Scientist: The target is a HEPN domain-containing protein, with this sequence: MIRPYREESLRWLVQAQDEFADADELRRRNRFYLALFHFQQAAEKALKAYLYLTVRSKEEVFTTHSLDDLLQKVRAIDRDFRGLKGARKLDEYAIRSRYPDSLPGRIPSRYFDDPQEAEEAMQLARGVVELVERKIGEIVP

The starting minibinder has 91 residues: SAEEEVENVERRLNRIERTLELLGEAVARMNEGEMGDILFLAKIILWKLEDVLEDARASPNVAQFEELVERKIRNIRAFIAAMEELIREAQ

Predicted structure:
């Protein structure tokens, strides 16, 4: 057992949990632009927390920002992650942050106005975070 | 209800159009660092369209959307194939 990897994995998980809670608060306040981004970030951090504990090579884990790639990696380790494939669609919201001036003539907080979209993103991110919590808890009691 | 199913598909297609807007902005700024974002956005559009097509094929209430969605899928698949080739050539 390697103590630095255990502590780092748990630190990523806490960050994922806190970010999910913050995103859900933003969603409830109708701040959908920021909520959507942070739901993707929470899911990404949760998957990285799991991978940091379970894979030998850490470099590739920290150089990827794609939920699609991370979900493929975790499914290869534990097939219980197969049900979370839909969460890869959240990657759109991380890509959105790279184009802050791409909302032509629009204010981001007024462009993102669909509470059902934000709720769907919340449920996808929650599924990822909760499964990771359970799996890490089985490894690190 | 039939009306609820139509509204659901219309909402999903409208969200796909918003993702297409983002794809268009990424293409407009295209450089080597943004080819990956363009490919990911195109794949996300494909995944959403495939979900809509599955529902359109499963329910007569929304079967009217099938041909439109199939056309959009053909178009985005062609775009993805072209982007994958460009990325391979740049490597």
């Amino acid at each position: 057992m390697i103590r630095p990897y255990r502590e780092e994995s748990l630190r990523w998980l806490v960050q994922a949990q806190d970010e999910f809670a913050d995103a859900d608060e933003l969603r409830r306040r109708n701040r959908f632009y920021l909520a959507l981004f942070h739901f993707q970030q929470a899911a990404e951090k949760a998957l990285k927390a799991y991978l940091y504990l379970t894979v030998r090579s850490k470099e590739e884990v920290f150089t990827t920002h794609s939920l699609d790639d991370l979900l493929q990696k975790v499914r290869a380790i534990d097939r219980d992650f197969r049900g979370l494939k839909g969460a890869r669609k959240l990657d759109e919201y991380a890509i959105r942050s790279r184009y802050p001036d791409s909302l032509p003539g629009r204010i981001p907080s007024r462009y993102f106005d669909d509470p059902q979209e934000a709720e769907e993103a919340m449920q996808l991110a929650r599924g990822v975070v909760e499964l990771v919590e359970r799996k890490i808890g089985e490894i690190v009691p | 209800s039939a009306e609820e199913e139509v509204e659901n598909v219309e909402r999903r297609l409208n969200r796909i159009e918003r993702t297409l807007e983002l794809l268009g902005e990424a293409v407009a700024r295209m450089n080597e660092g943004e080819m990956g974002d363009i490919l990911f956005l195109a794949k996300i559009i494909l995944w959403k369209l495939e979900d809509v097509l599955e529902d359109a094929r499963a329910s007569p209430n929304v079967a009217q959307f099938e041909e439109l969605v199939e056309r959009k899928i053909r178009n985005i698949r062609a775009f993805i194939a072209a982007m994958e080739e460009l990325i391979r050539e740049a490597q």

Where do they meet?

Colleague: Two binder helices lie across a highly charged surface. Helix 1 runs from the target's acidic D114, E117 and E120 toward its loop at Y99. Helix 2 crosses target I95 and reaches R88 and K89. These structures, and every verdict on whether binding rises, falls or holds, are computed rather than measured.

Scientist: Taking the best design so far as the reference, what would you anticipate from E25D+W47F in the binder?

Colleague: A large decline in predicted binding. E25, on helix 1, rests against target S102, and W47, on helix 2, against target D68 and R88. Both side chains shrink and may lose reach, but the candidate has no reliable pose, and neither mutation can be blamed alone.

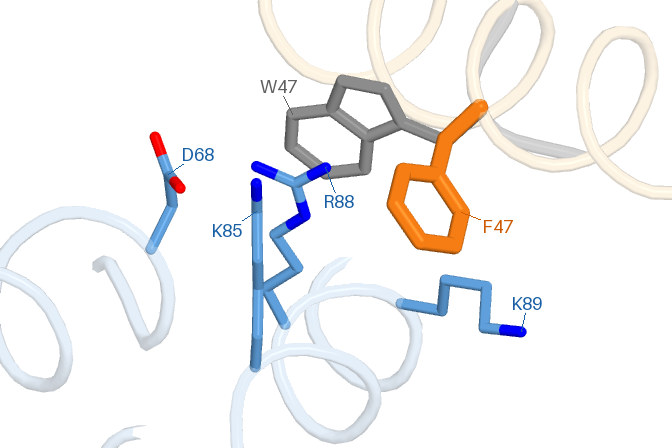
W47F is laid onto the reference pose, with the old side chain gray, the new one orange, and target D68, R88 and K89 blue. Only one of the repeated predictions is pictured each time, with dashes for its possible hydrogen bonds; a bond that most other predictions lack is treated as absent in the text.

Scientist: Does R18E+W47Q weaken or strengthen binding?

Colleague: It is predicted to weaken it greatly. R18, on helix 1, hydrogen-bonds to the target's Y111 backbone and pairs with its D113. Glutamate could repel that aspartate, while glutamine lacks W47's broad ring. With no dependable pose, either explanation remains possible.

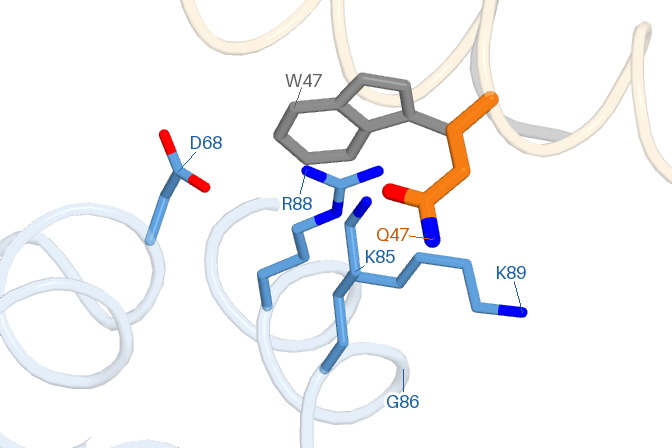
W47Q is overlaid on the reference pose near target D68, R88 and K89.

Scientist: Is binding preserved with N8R+T19S?

Colleague: Yes, essentially preserved in the prediction, so the reference stays. Both sit on helix 1. Position 8 makes no lasting target contact either way. Serine 19 gives up threonine's packing against target E92, but its hydroxyl keeps the hydrogen bond.

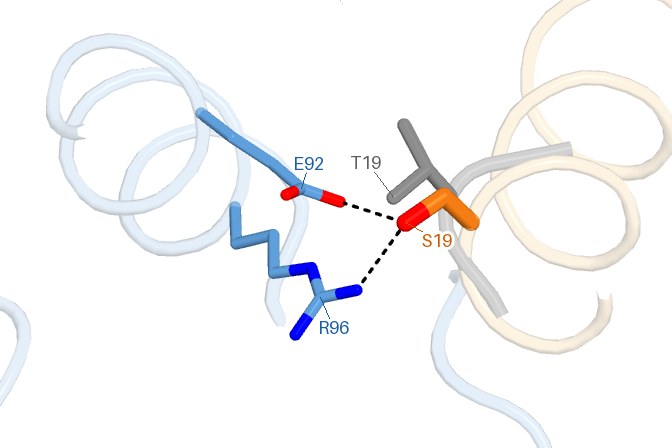
T19S is shown with target E92 and R96.

Scientist: Is R15S favourable or unfavourable?

Colleague: Strongly unfavourable, as modelled. R15, on helix 1, forms salt bridges with target D114 and E120 and lies against E117. Serine offers this acidic cluster neither charge nor reach, which probably explains why the candidate cannot be placed with confidence.

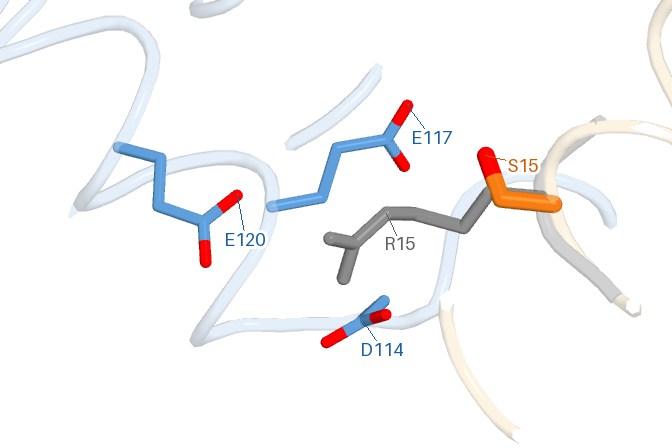
R15S is laid onto the reference pose beside target D114, E117 and E120.

Scientist: What would you expect from E25S+R29Q?

Colleague: Essentially no change in predicted binding, and neither mutation is kept. On helix 1, glutamine loses R29's salt bridge to target D101, while serine 25 stays against target S102 and adds a hydrogen bond to its backbone. The gain may offset the loss, or both may matter little.

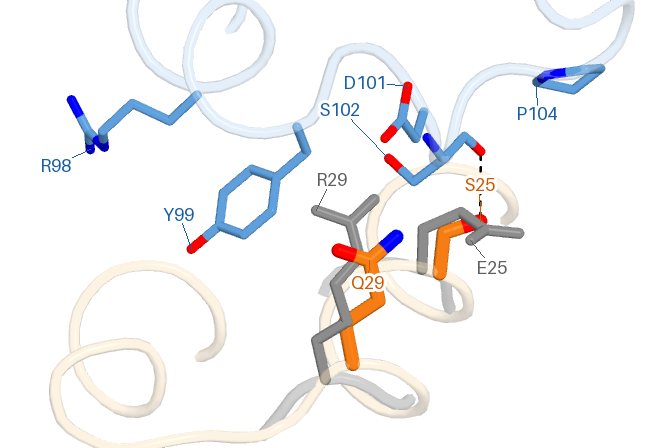
E25S+R29Q is shown with target Y99, D101 and S102.

Scientist: Does R18L+T19N strengthen or weaken binding?

Colleague: It weakens predicted binding. Leucine cannot make R18's polar contacts with target Y111 and D113, and asparagine may suit target E92 less well than T19's hydroxyl does. The new pose is uncertain, and the two effects cannot be separated.

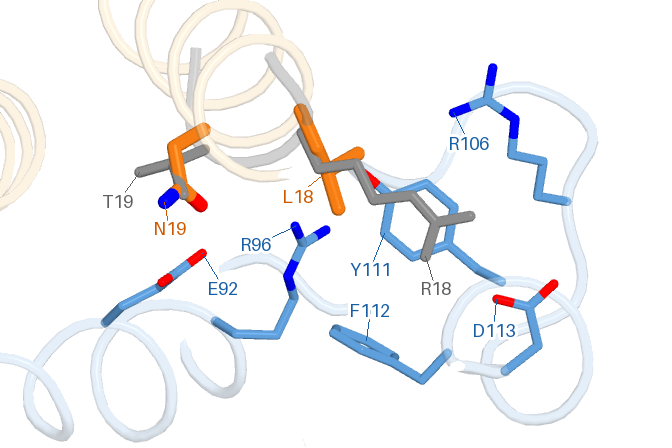
R18L+T19N is overlaid on the reference pose near target E92, Y111 and D113.

Scientist: Does binding hold up with F40H?

Colleague: It is predicted to improve, and this candidate becomes the reference. On helix 2, phenylalanine touches target S66 and I95. Histidine keeps a ring against I95 and adds packing and a hydrogen bond with target D91, so a polar ring seems to suit this partly acidic spot. The gain comes even though binder R18 loses its salt bridge to target D113.

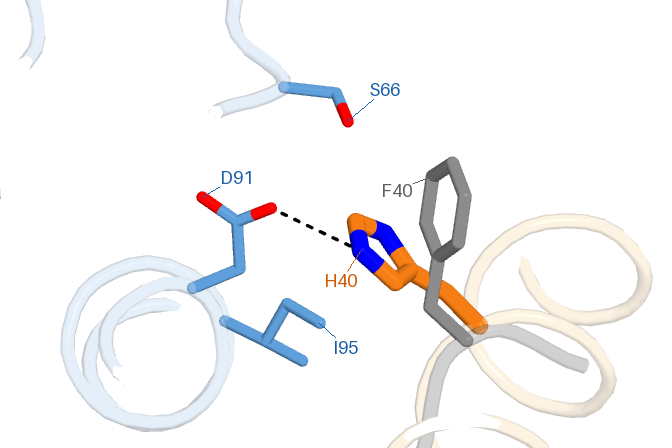
F40H is shown with target S66, D91 and I95.

Scientist: With H40 in place, is T19S alone favourable or unfavourable?

Colleague: Neither; it looks neutral in the prediction, so T19 stays. Again the hydrogen bond to target E92 survives while the packing goes, suggesting that threonine's methyl group adds little.

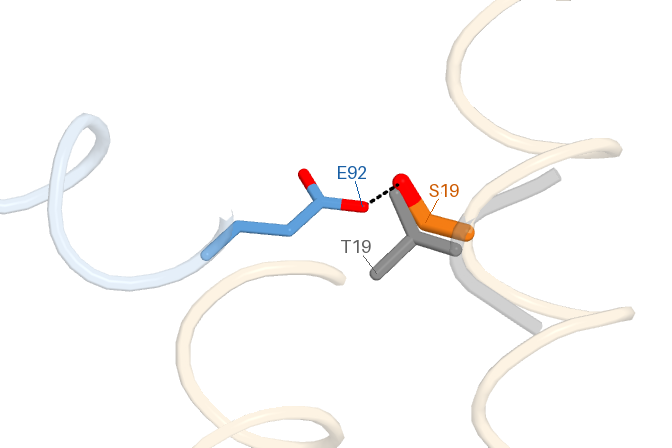
T19S is shown beside target E92.

Scientist: What outcome would you anticipate for R15E?

Colleague: A steep decline in computed binding, with no trustworthy pose. An acid replaces the arginine that pairs with target D114 and E120, so repulsion is plausible. Since uncharged serine also fares badly, losing the arginine may be damaging enough.

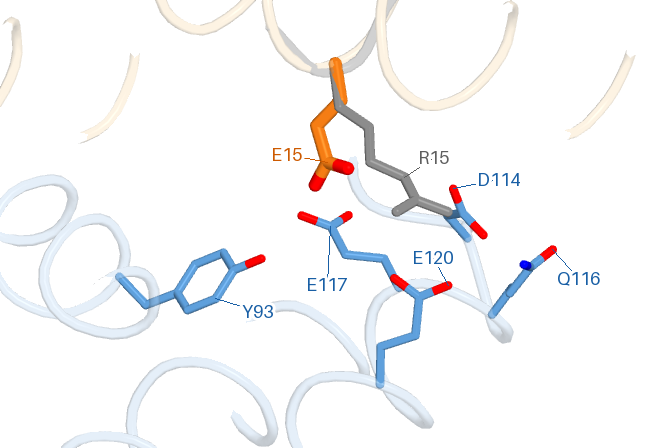
R15E is laid onto the reference pose near target D114, E117 and E120.

Scientist: Does L41V weaken or strengthen binding?

Colleague: It sharply weakens predicted binding. This helix 2 position touches target I95 with either side chain. Elsewhere, binder E25, A26 and W47 lose contact with target S102, Y99 and K89, respectively, while other contacts form. The shorter, beta-branched valine may shift how the helices sit, but the contacts don't clearly explain so large a drop.

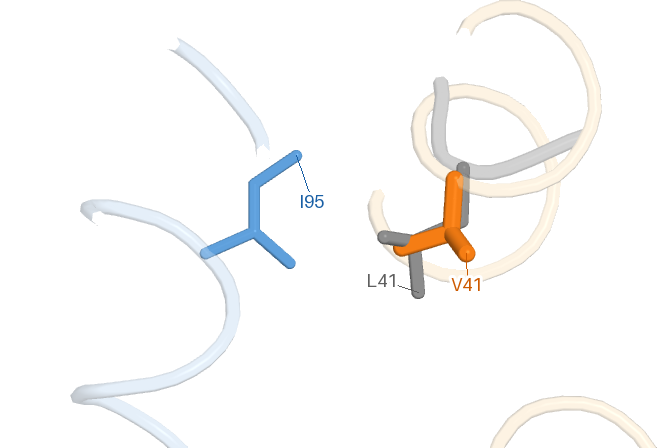
L41V is shown beside target I95.

Scientist: Is binding preserved in the D51A candidate?

Colleague: No, it is predicted to fall greatly. D51, on helix 2, forms a salt bridge with target K89, which alanine cannot do. No convincing pose emerges, suggesting that this charge pair helps secure that end of the interface.

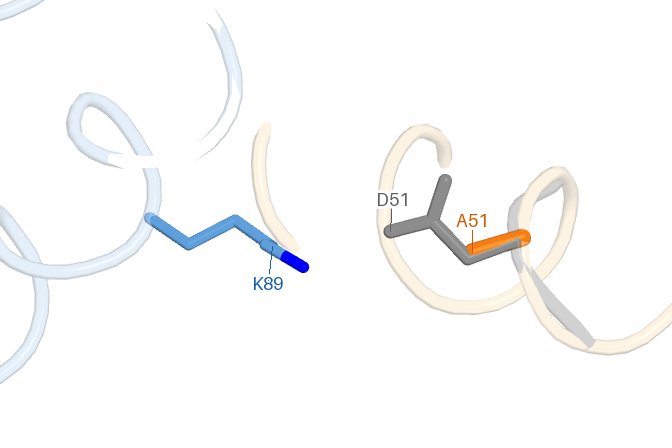
D51A is overlaid on the reference pose beside target K89.

Scientist: Is A26E+D37E favourable or unfavourable?

Colleague: Very unfavourable, as computed. A26, on helix 1, touches target Y99. D37, on helix 2, touches target I95, pairs with R98 and hydrogen-bonds to Y99. Charge at 26 may be unwelcome beside the ring, or the longer acid at 37 may fit poorly. The pose is unresolved, and neither mutation is isolated.

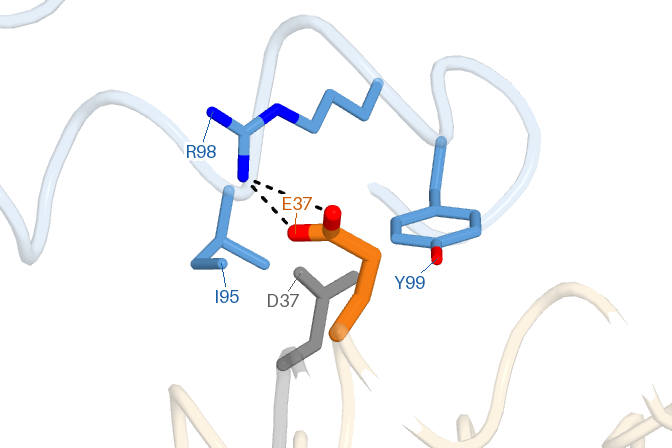
D37E is shown with target I95, R98 and Y99.

Scientist: What would you expect from E34W?

Colleague: A decline in predicted binding. This residue, in the loop between the two helices, contacts target Y99 before and after. However, binder L22 and A26 both lose that tyrosine, so the bulky indole may disturb the packing around it.

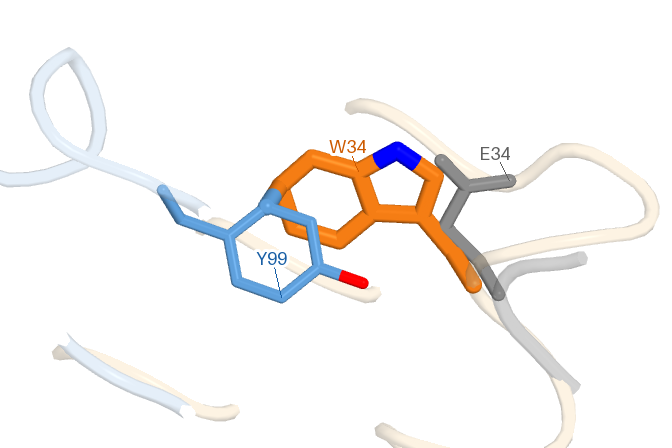
E34W is shown beside target Y99.

Scientist: Does A26M weaken or strengthen binding?

Colleague: It strengthens modelled binding and joins H40 in the reference. Alanine reaches only target Y99, whereas methionine also reaches I95. A flexible, nonpolar chain probably covers this hydrophobic patch better, although binder L22 loses contact with Y99 and binder D37 with I95.

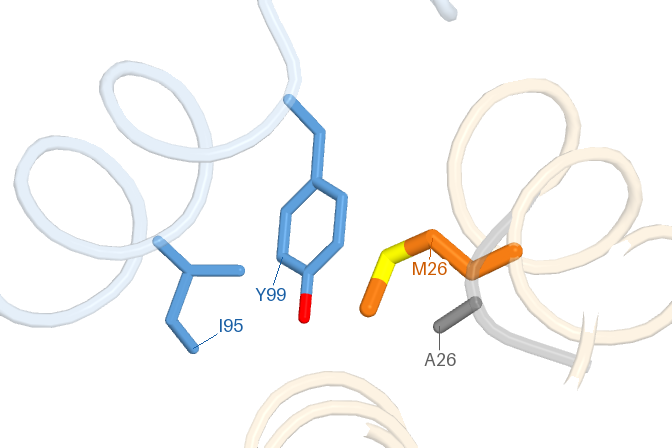
A26M is shown with target I95 and Y99.

Scientist: Is binding preserved with E25G?

Colleague: Preserved and improved, by prediction, so G25 is carried forward too. Glutamate rests against target S102, which glycine only grazes. Meanwhile binder E21 gains a hydrogen bond and packing with target Y111, and binder L22 meets target L103. Glycine usually costs helix stability, but removing the side chain may let these neighbours settle closer.

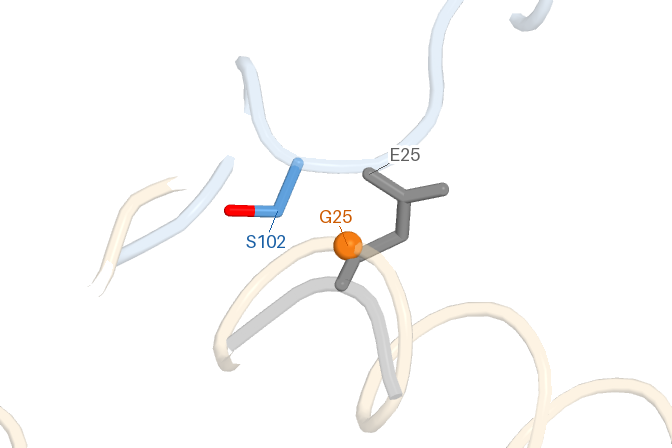
E25G is shown beside target S102.

Scientist: Is T19S+E34N favourable or unfavourable?

Colleague: Favourable in the prediction, and both enter the reference. S19 keeps the hydrogen bond to target E92, and N34 keeps the contact with target Y99. Binder I44 gains target K89, while binder L41 loses I95. The earlier neutrality of T19S hints that the small, uncharged asparagine helps, but that was in another background, so the credit belongs to the pair.

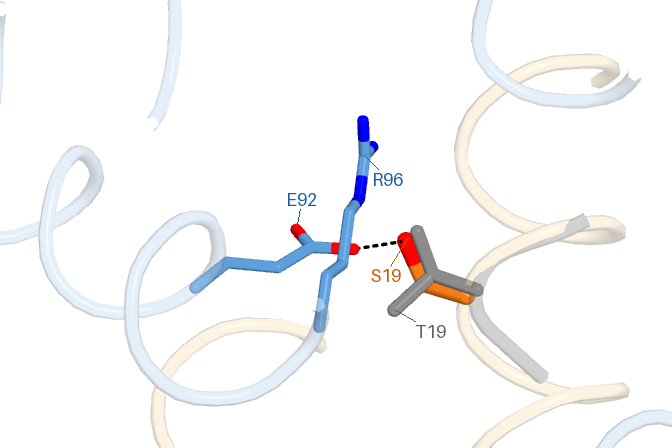
T19S is shown with target E92 and R96.

Scientist: Which design ranks best overall?

Colleague: The one carrying T19S+E25G+A26M+E34N+F40H. Its predicted binding is far better than the starting design's, and its interface is modelled with confidence.

Its sequence is: SAEEEVENVERRLNRIERSLELLGGMVARMNEGNMGDILHLAKIILWKLEDVLEDARASPNVAQFEELVERKIRNIRAFIAAMEELIREAQ

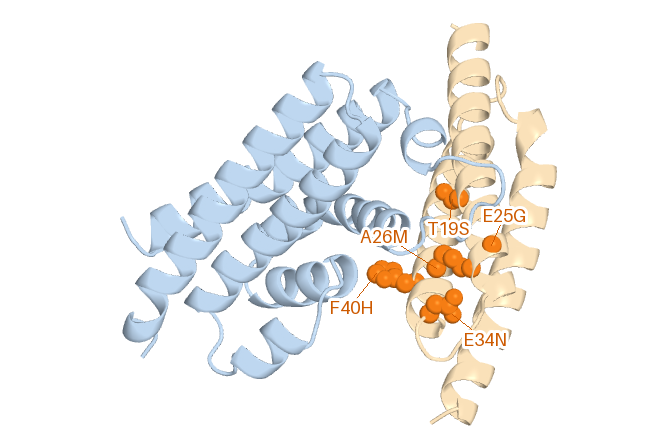
The whole final complex shows the target in pale blue and the binder in pale orange, with side chains that differ from the start as orange spheres.

Scientist: So what does this target want from a binder?

Colleague: The predictions favour matched charges on both helices: arginine at 15 for target D114 and E120, and aspartate at 51 for target K89. Around target I95 and Y99, they favour a long nonpolar side chain at 26, leucine over valine at 41, and a polar ring at 40 that can hydrogen-bond to target D91. They also favour glycine at 25 and accept either serine or threonine at 19, with serine doing well alongside a compact amide at 34.

Avoid removing or reversing the charge at 15, removing it at 51, or putting tryptophan at 34. Keeping R18 against target Y111, D37 against R98 and Y99, and W47 against D68 and R88 also looks prudent, though the predicted losses there come only from paired mutations.